Designing a nanobody against an oxidoreductase dimerisation domain

We start with a 124-residue nanobody, modelled with its CDR3 along a strand of the target and its CDR2 alongside. The target is a pyridine nucleotide-disulphide oxidoreductase dimerisation domain-containing protein from a Deltaproteobacteria bacterium.

Target sequence: MDLRVVPRVTFTDPGIASVGLTEAQAGERGVDVAVATLPMTHVPRALAARDTRGLVKLVADAKTNLLVGAHVLAPEAGEMIQAAAMMIRFDLRVDQIAAMLHPYLTNAEALKLACLAFTKDVEKLSCCAA

Starting nanobody: QVQLQQSGGGLVQAGGSLRLSCAASGRTFSDYSFGWFRQAPGKEREFVGGIHNGDGSATYADSVRGRFTISRDDAKATVYLQMNSLKPEDTAVYYCATPKRPFIISRRPENRIWGQGTQVTVSS

This is the structural model for those sequences.
Amino acid sequence: MDLRVVPRVTFTDPGIASVGLTEAQAGERGVDVAVATLPMTHVPRALAARDTRGLVKLVADAKTNLLVGAHVLAPEAGEMIQAAAMMIRFDLRVDQIAAMLHPYLTNAEALKLACLAFTKDVEKLSCCAA
Amino acid sequence: QVQLQQSGGGLVQAGGSLRLSCAASGRTFSDYSFGWFRQAPGKEREFVGGIHNGDGSATYADSVRGRFTISRDDAKATVYLQMNSLKPEDTAVYYCATPKRPFIISRRPENRIWGQGTQVTVSS
């Protein structure tokens, strides 16, 4: 059993869900840490639902580009974290996740959008902040 | 284009305190993280600490944890480094920096915009 991929969900409104390493935990283990924090105000589904509470925080290893942690405060966080658990379990890189097709107009798309923070395309998101 | 204007610094006795400021001009301050770095004479520039966009959480190098505090004021578009319990080993030119991309923080130096630097000298 790979304990690094045990998701944790707190059933609040908005929800809280986490999987993998925190930024601090990754640093303690010597990971060359990169962190992306995307407010839900930059997520098209959240805008369409008029519920932009929260953020997505991703922790990656900058040397390997592997996603090593995900931490979500958002509506439907428990649903979103399952995708992140799979990404970490199967050693996906943030560039691979950013290149994937994700369900359009879902809160889970926020995971792809946050991975774009590790690429040059994230600048387009900044211009459209609510 | 984003420009970083630093202020503060100077000479202080060991055990003393200083606050450095880094004012950002340009776009969308709140979407960007910021970092503080320092370079002592004859040494490589090193990471001191960083502060995230969004939740404003901060991280610190081991050598300064507990003594230095990073904060941000989004209304003034300014990042601060409060340095307490200063030691002669803290003597360096201090730089603020921000990534060229929003929403990210990393200790890697590439793709950053740098402030001009501020001398801090700690006498024994």

Numbering runs sequentially along each chain, not by an antibody scheme. In CDR3, F103 and I105 form backbone-to-backbone hydrogen bonds with target T37 and V35, while R101, P102 and I104 lie against the target stretch from F118 to S126. In CDR2, H52 hydrogen-bonds to target E23, N53 to the backbone of target T37, and D55 forms a salt bridge with target K57.

All the structures are predictions, and every change in binding is computed from them, not measured. We compare each mutant with the template, meaning the best design so far.

1. We begin with I104V, shortening a CDR3 side chain that rests on target F118. Predicted affinity is about unchanged, so the template stays. Valine still reaches F118, which may be enough here, although binder F103 and I105 lose some packing.

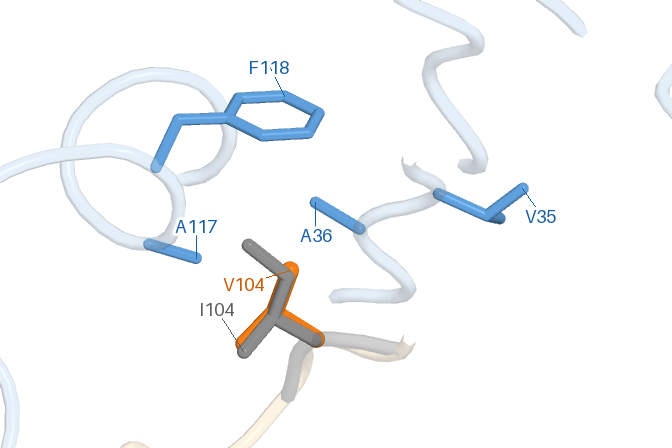
I104V near target V35, A36, A117 and F118, with the old side chain gray, the new one orange and target residues blue. These views use one predicted model apiece and draw its polar contacts as dashes; only those that persist from model to model count as bonds in the text.

2. This mutant combines H52Y and K100E. Binder H52 hydrogen-bonds to target E23 and lies against V35, while binder K100, in CDR3, grazes target E123. The pair ranks far worse. No reliable pose emerges, so we cannot separate the effects of the larger ring and the charge reversal.

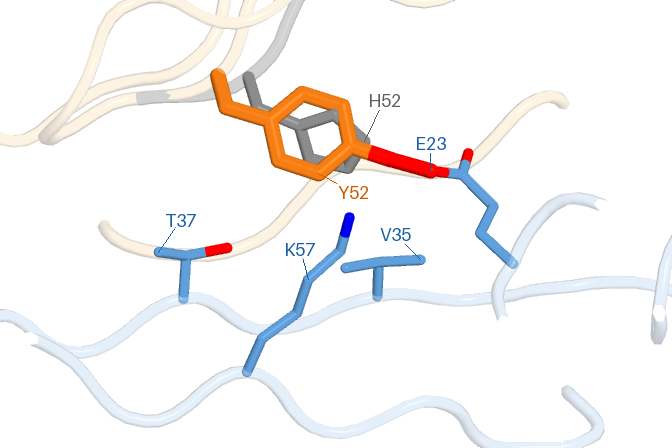
H52Y beside target E23, V35, T37 and K57.

3. In CDR1, D31H replaces an aspartate that hydrogen-bonds to target S126. The ranking hardly moves, and we keep the template. Histidine lies against target H42 and E123 and hydrogen-bonds to the latter, while binder R101 and P102 rearrange their contacts. The gains and losses may simply cancel.

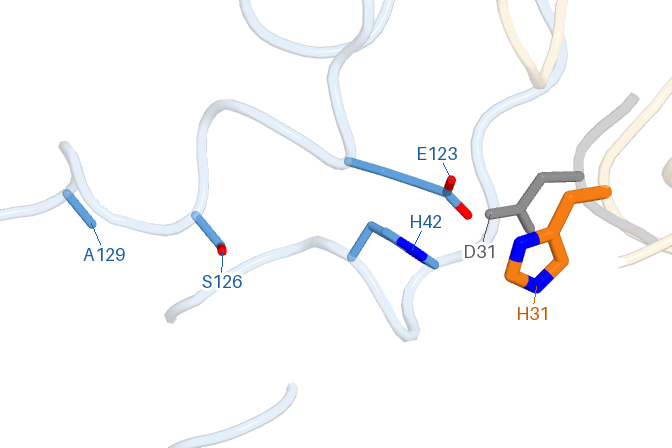
D31H with target H42, E123, S126 and A129.

4. Now take P102H with I105L. The proline sits against target V122, E123 and S126, and the isoleucine both touches target V35 and pairs with its backbone. Predicted affinity decreases sharply. The complex cannot be placed with confidence; losing a proline could loosen CDR3, but this pair alone cannot tell us which replacement matters.

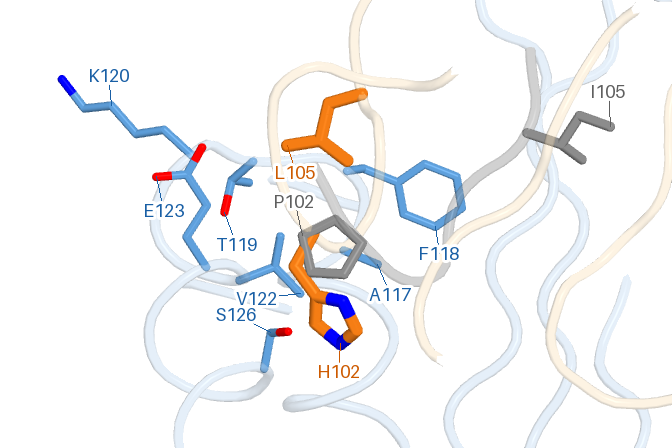
The P102H and I105L mutant laid onto the template's pose, with target residues including F118, V122, E123 and S126.

5. S57W puts a large aromatic ring in CDR2, where serine only brushes target K57. The mutant ranks better and becomes the template. Tryptophan makes just glancing contact with target E23 and K57, and binder D31 and R101 each lose a hydrogen bond, so the contacts do not explain the gain.

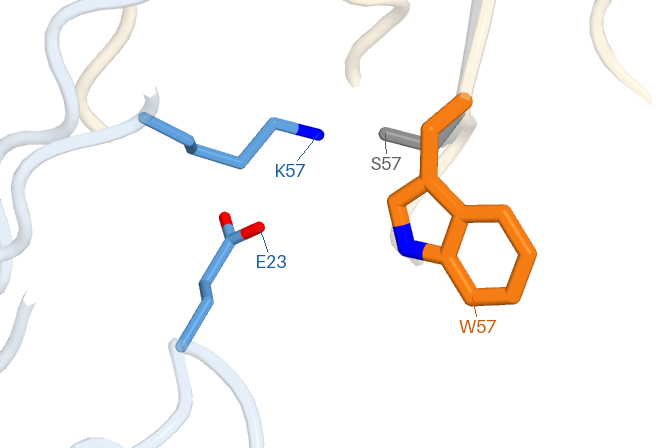
S57W near target E23 and K57.

6. With W57 in the binder, we return to I104V, at the residue resting on target F118. This time predicted affinity decreases. Valine still meets F118, and binder W57 now settles against target E23. The cost of the missing methyl group apparently depends on the rest of the design.

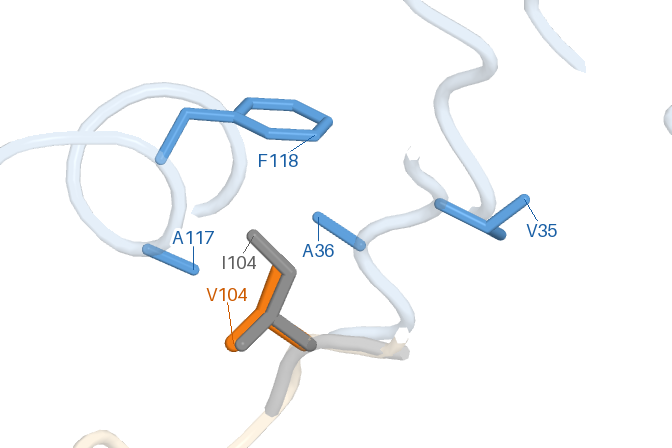
I104V beside target V35, A36, A117 and F118.

7. I104W and S106W enlarge two CDR3 residues, which touch target F118 and A34 respectively. Together they rank far worse, with no dependable pose. There may be too little room for two tryptophans so close to the target strand, though neither is tested alone.

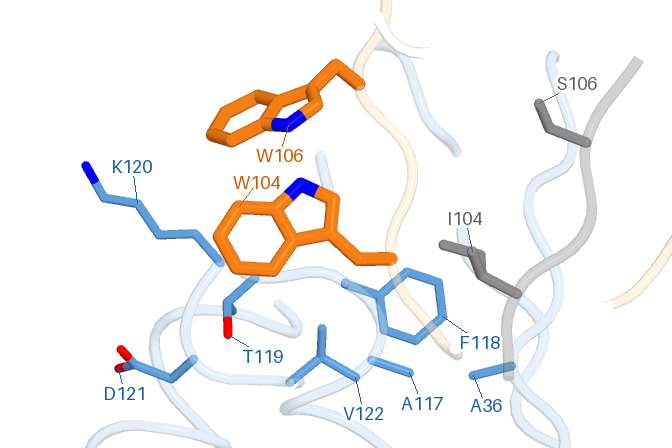
The I104W and S106W mutant overlaid on the template's pose, with target A36 and A117 through V122.

8. Next come R101N and I105W. The arginine leans on target V122, and the isoleucine has backbone and packing contacts with target V35. We see a large decrease in predicted affinity, and the binding arrangement becomes uncertain. Either lost reach at 101 or added bulk at 105 could be responsible.

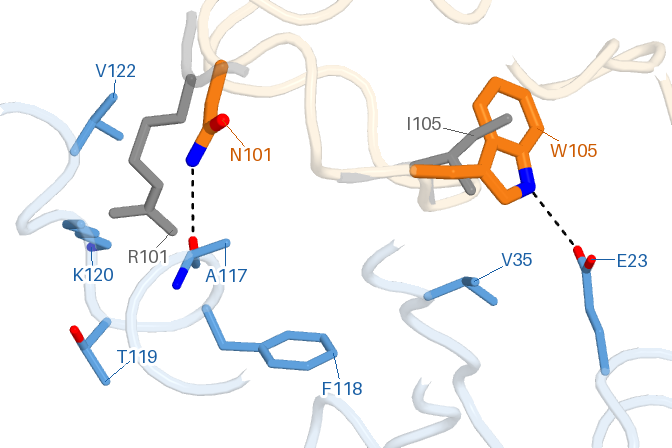
R101N and I105W with target residues including E23, V35, F118 and V122.

9. H52W is paired with R108A. Binder H52 contacts target E23 and V35, while binder R108, in CDR3, forms a salt bridge with target D32. This mutant ranks far worse and cannot be reliably positioned. Both replacements alter the partner of an acidic target residue, so either could be costly.

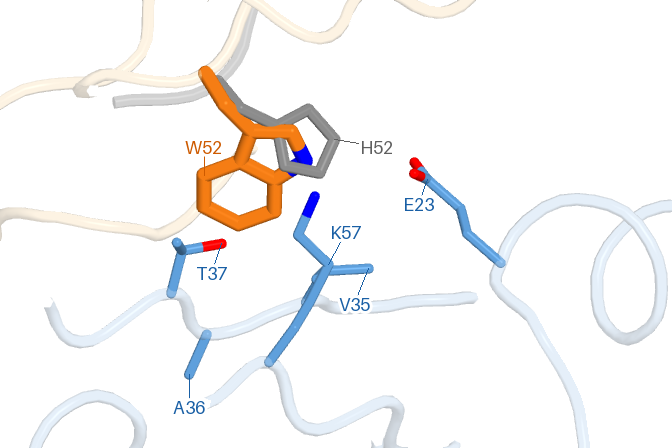
H52W laid onto the template's pose, near target E23, V35, A36, T37 and K57.

10. G54P changes a CDR2 glycine that lightly touches target P39. Predicted affinity decreases steeply, and no trustworthy pose remains. Glycine allows backbone shapes that proline cannot adopt, so the replacement plausibly distorts the loop carrying binder N53 and D55.

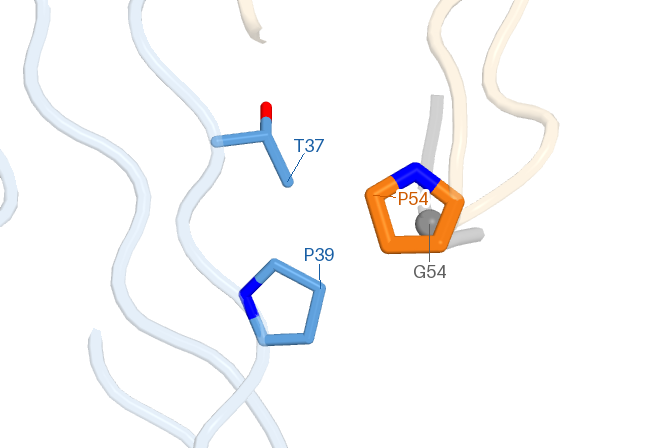
G54P overlaid on the template's pose, beside target T37 and P39.

11. With R108Q, we replace the arginine that lies against target D32 and forms a salt bridge with it. The result ranks far worse. Glutamine still touches D32 and even hydrogen-bonds to it, which suggests that the positive charge is what counts. That would also fit mutant 9.

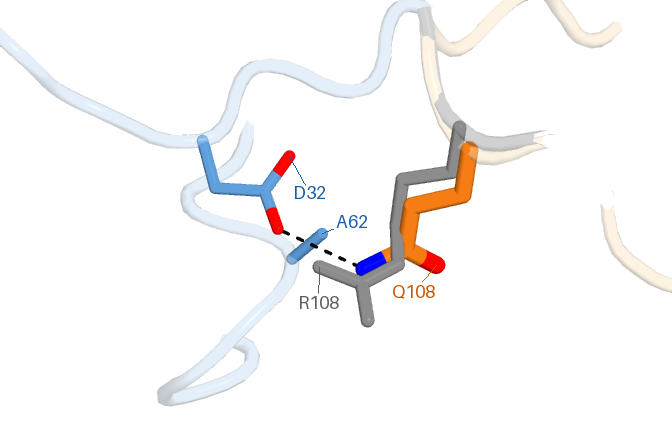
R108Q with target D32 and A62.

12. I105L now comes alone, at the residue that touches target V35 and pairs with its backbone. Predicted affinity increases, and the template now carries S57W and I105L. Leucine keeps the backbone hydrogen bond but loses the packing against V35, so the contacts offer no clear reason. Looking back, P102H becomes the likelier problem in mutant 4, although the template there is different.

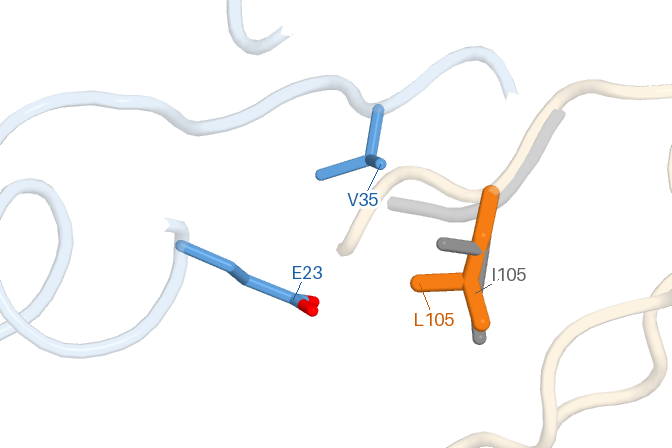
I105L beside target E23 and V35.

13. D31L arrives with W57S, which restores the original serine. In the template, binder D31 only skims target H42, and binder W57 only skims target K57. The combination ranks better, and we carry both replacements forward. Leucine still has little contact with H42, while serine now hydrogen-bonds to K57. That bond may help, as may removing the charge at 31, but we cannot divide the credit.

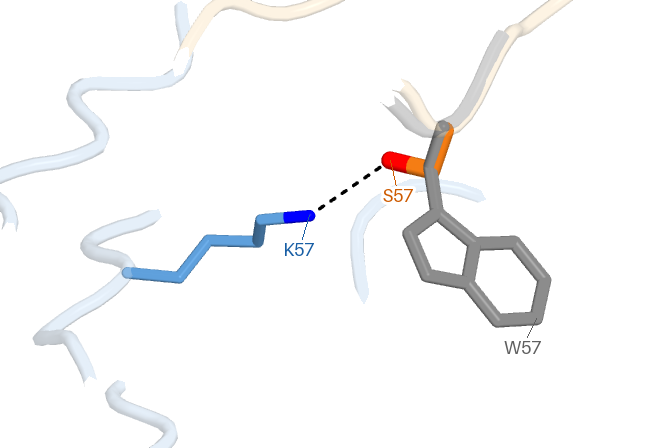
W57S next to target K57.

14. Consider G54V with I104V, where the glycine grazes target P39 and the isoleucine rests on target F118. Predicted affinity decreases greatly. Binder V104 keeps its contact, and V54 presses against target T37, P39 and L55. However, binder N53 loses its hydrogen bond to target T37, and binder D55 and F103 lose some packing. Together with G54P, this suggests that CDR2 needs its glycine, though I104V may share the blame.

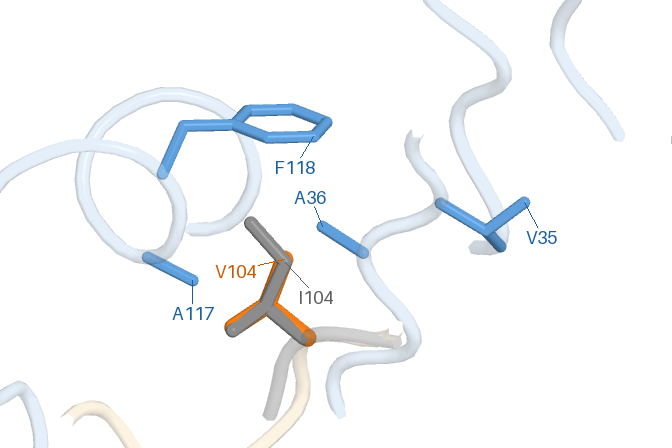
I104V among target V35, A36, A117 and F118.

15. F103R changes the middle of the CDR3 contact, where phenylalanine pairs with the backbone of target T37 and nestles among target L38, P39, H42 and L125. It ranks far worse, without a convincing pose. A flexible, charged side chain is probably a poor match for this largely nonpolar patch.

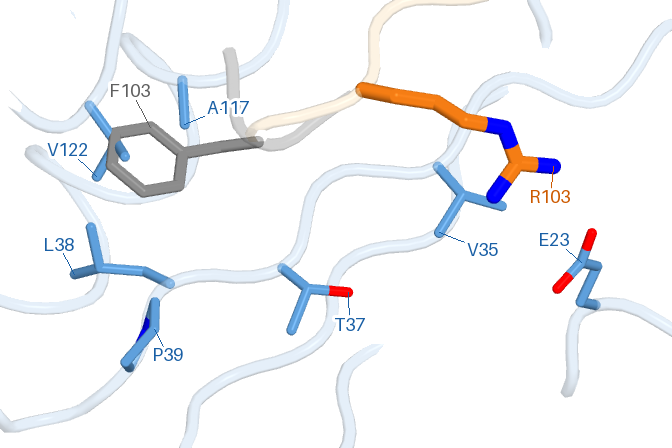
F103R with target residues including T37, L38, P39 and V122.

16. E110D shortens an acidic CDR3 residue that has no consistent contact with the target. Predicted affinity holds about level, and the template is unchanged. Aspartate makes no lasting contact either, which probably explains the indifference.

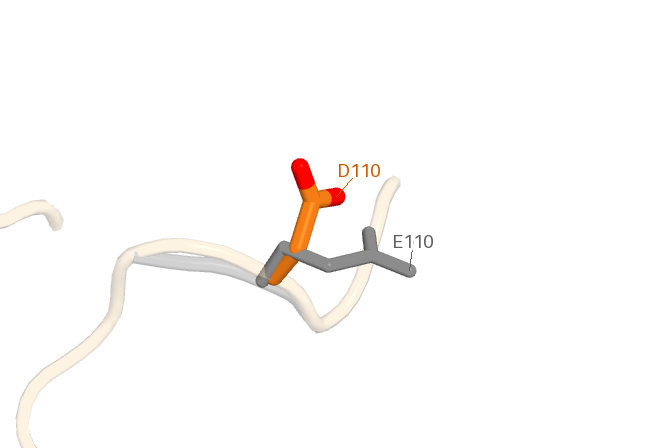
E110D, with no target residue close enough to be drawn.

17. Back in CDR2, D55W replaces the aspartate that touches target L55 and forms a salt bridge with target K57. This one ranks worse. Tryptophan still meets L55, but the salt bridge goes, along with the hydrogen bond from binder S57 to K57. Extra nonpolar surface seems not to repay those polar interactions.

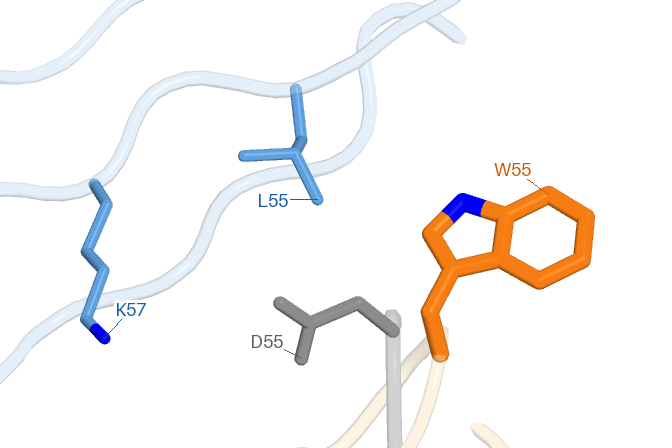
Binder D55W beside target L55 and K57.

18. L31Y puts an aromatic ring in CDR1, where leucine scarcely reaches target H42. The mutant ranks about the same, so leucine stays. Tyrosine does lie against H42, but the closer contact appears to add little.

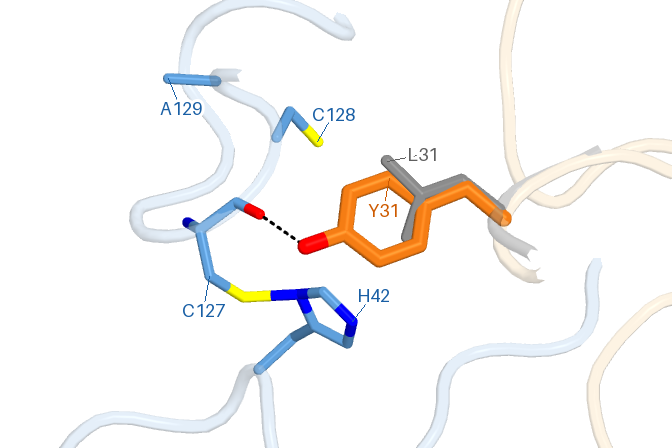
L31Y with target H42, C127, C128 and A129.

The best design overall is mutant 13, which ranks far better than the start and has a confidently predicted interface. Because position 57 returns to serine, it differs from the starting nanobody only by D31L and I105L.

Final nanobody: QVQLQQSGGGLVQAGGSLRLSCAASGRTFSLYSFGWFRQAPGKEREFVGGIHNGDGSATYADSVRGRFTISRDDAKATVYLQMNSLKPEDTAVYYCATPKRPFILSRRPENRIWGQGTQVTVSS

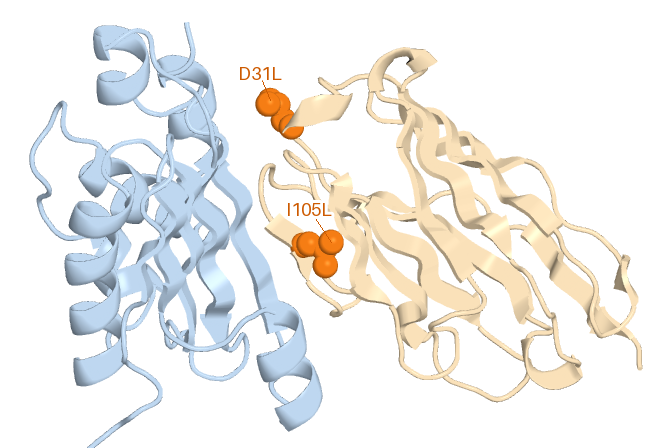
The final complex, with the target pale blue, the binder pale orange and the D31L and I105L side chains as orange spheres.

So what does this target want? The predictions favor a CDR3 that pairs with the backbone of target V35 and T37, through binder positions 105 and 103. They favor phenylalanine at 103 for the patch around target L38 and P39, isoleucine at 104 against target F118, and leucine at 105. Proline at 102, against target V122, is probably worth keeping.

Around that core, they favor complementary charges: arginine at binder 108 for target D32, and aspartate at binder 55 for target K57. The best design also keeps hydrogen bonds from binder H52, N53 and S57, with glycine at 54. Binder positions 31 and 57 look more permissive, with leucine and tyrosine ranking alike at 31.

The predictions argue against neutralizing either salt bridge, putting arginine at 103, or replacing the glycine at 54. Larger aromatic residues at binder 52 and 104 to 106 also deserve caution, though we see them only in double mutants. In these models, keeping the loop shapes and polar pairings appears to matter more than adding contacts.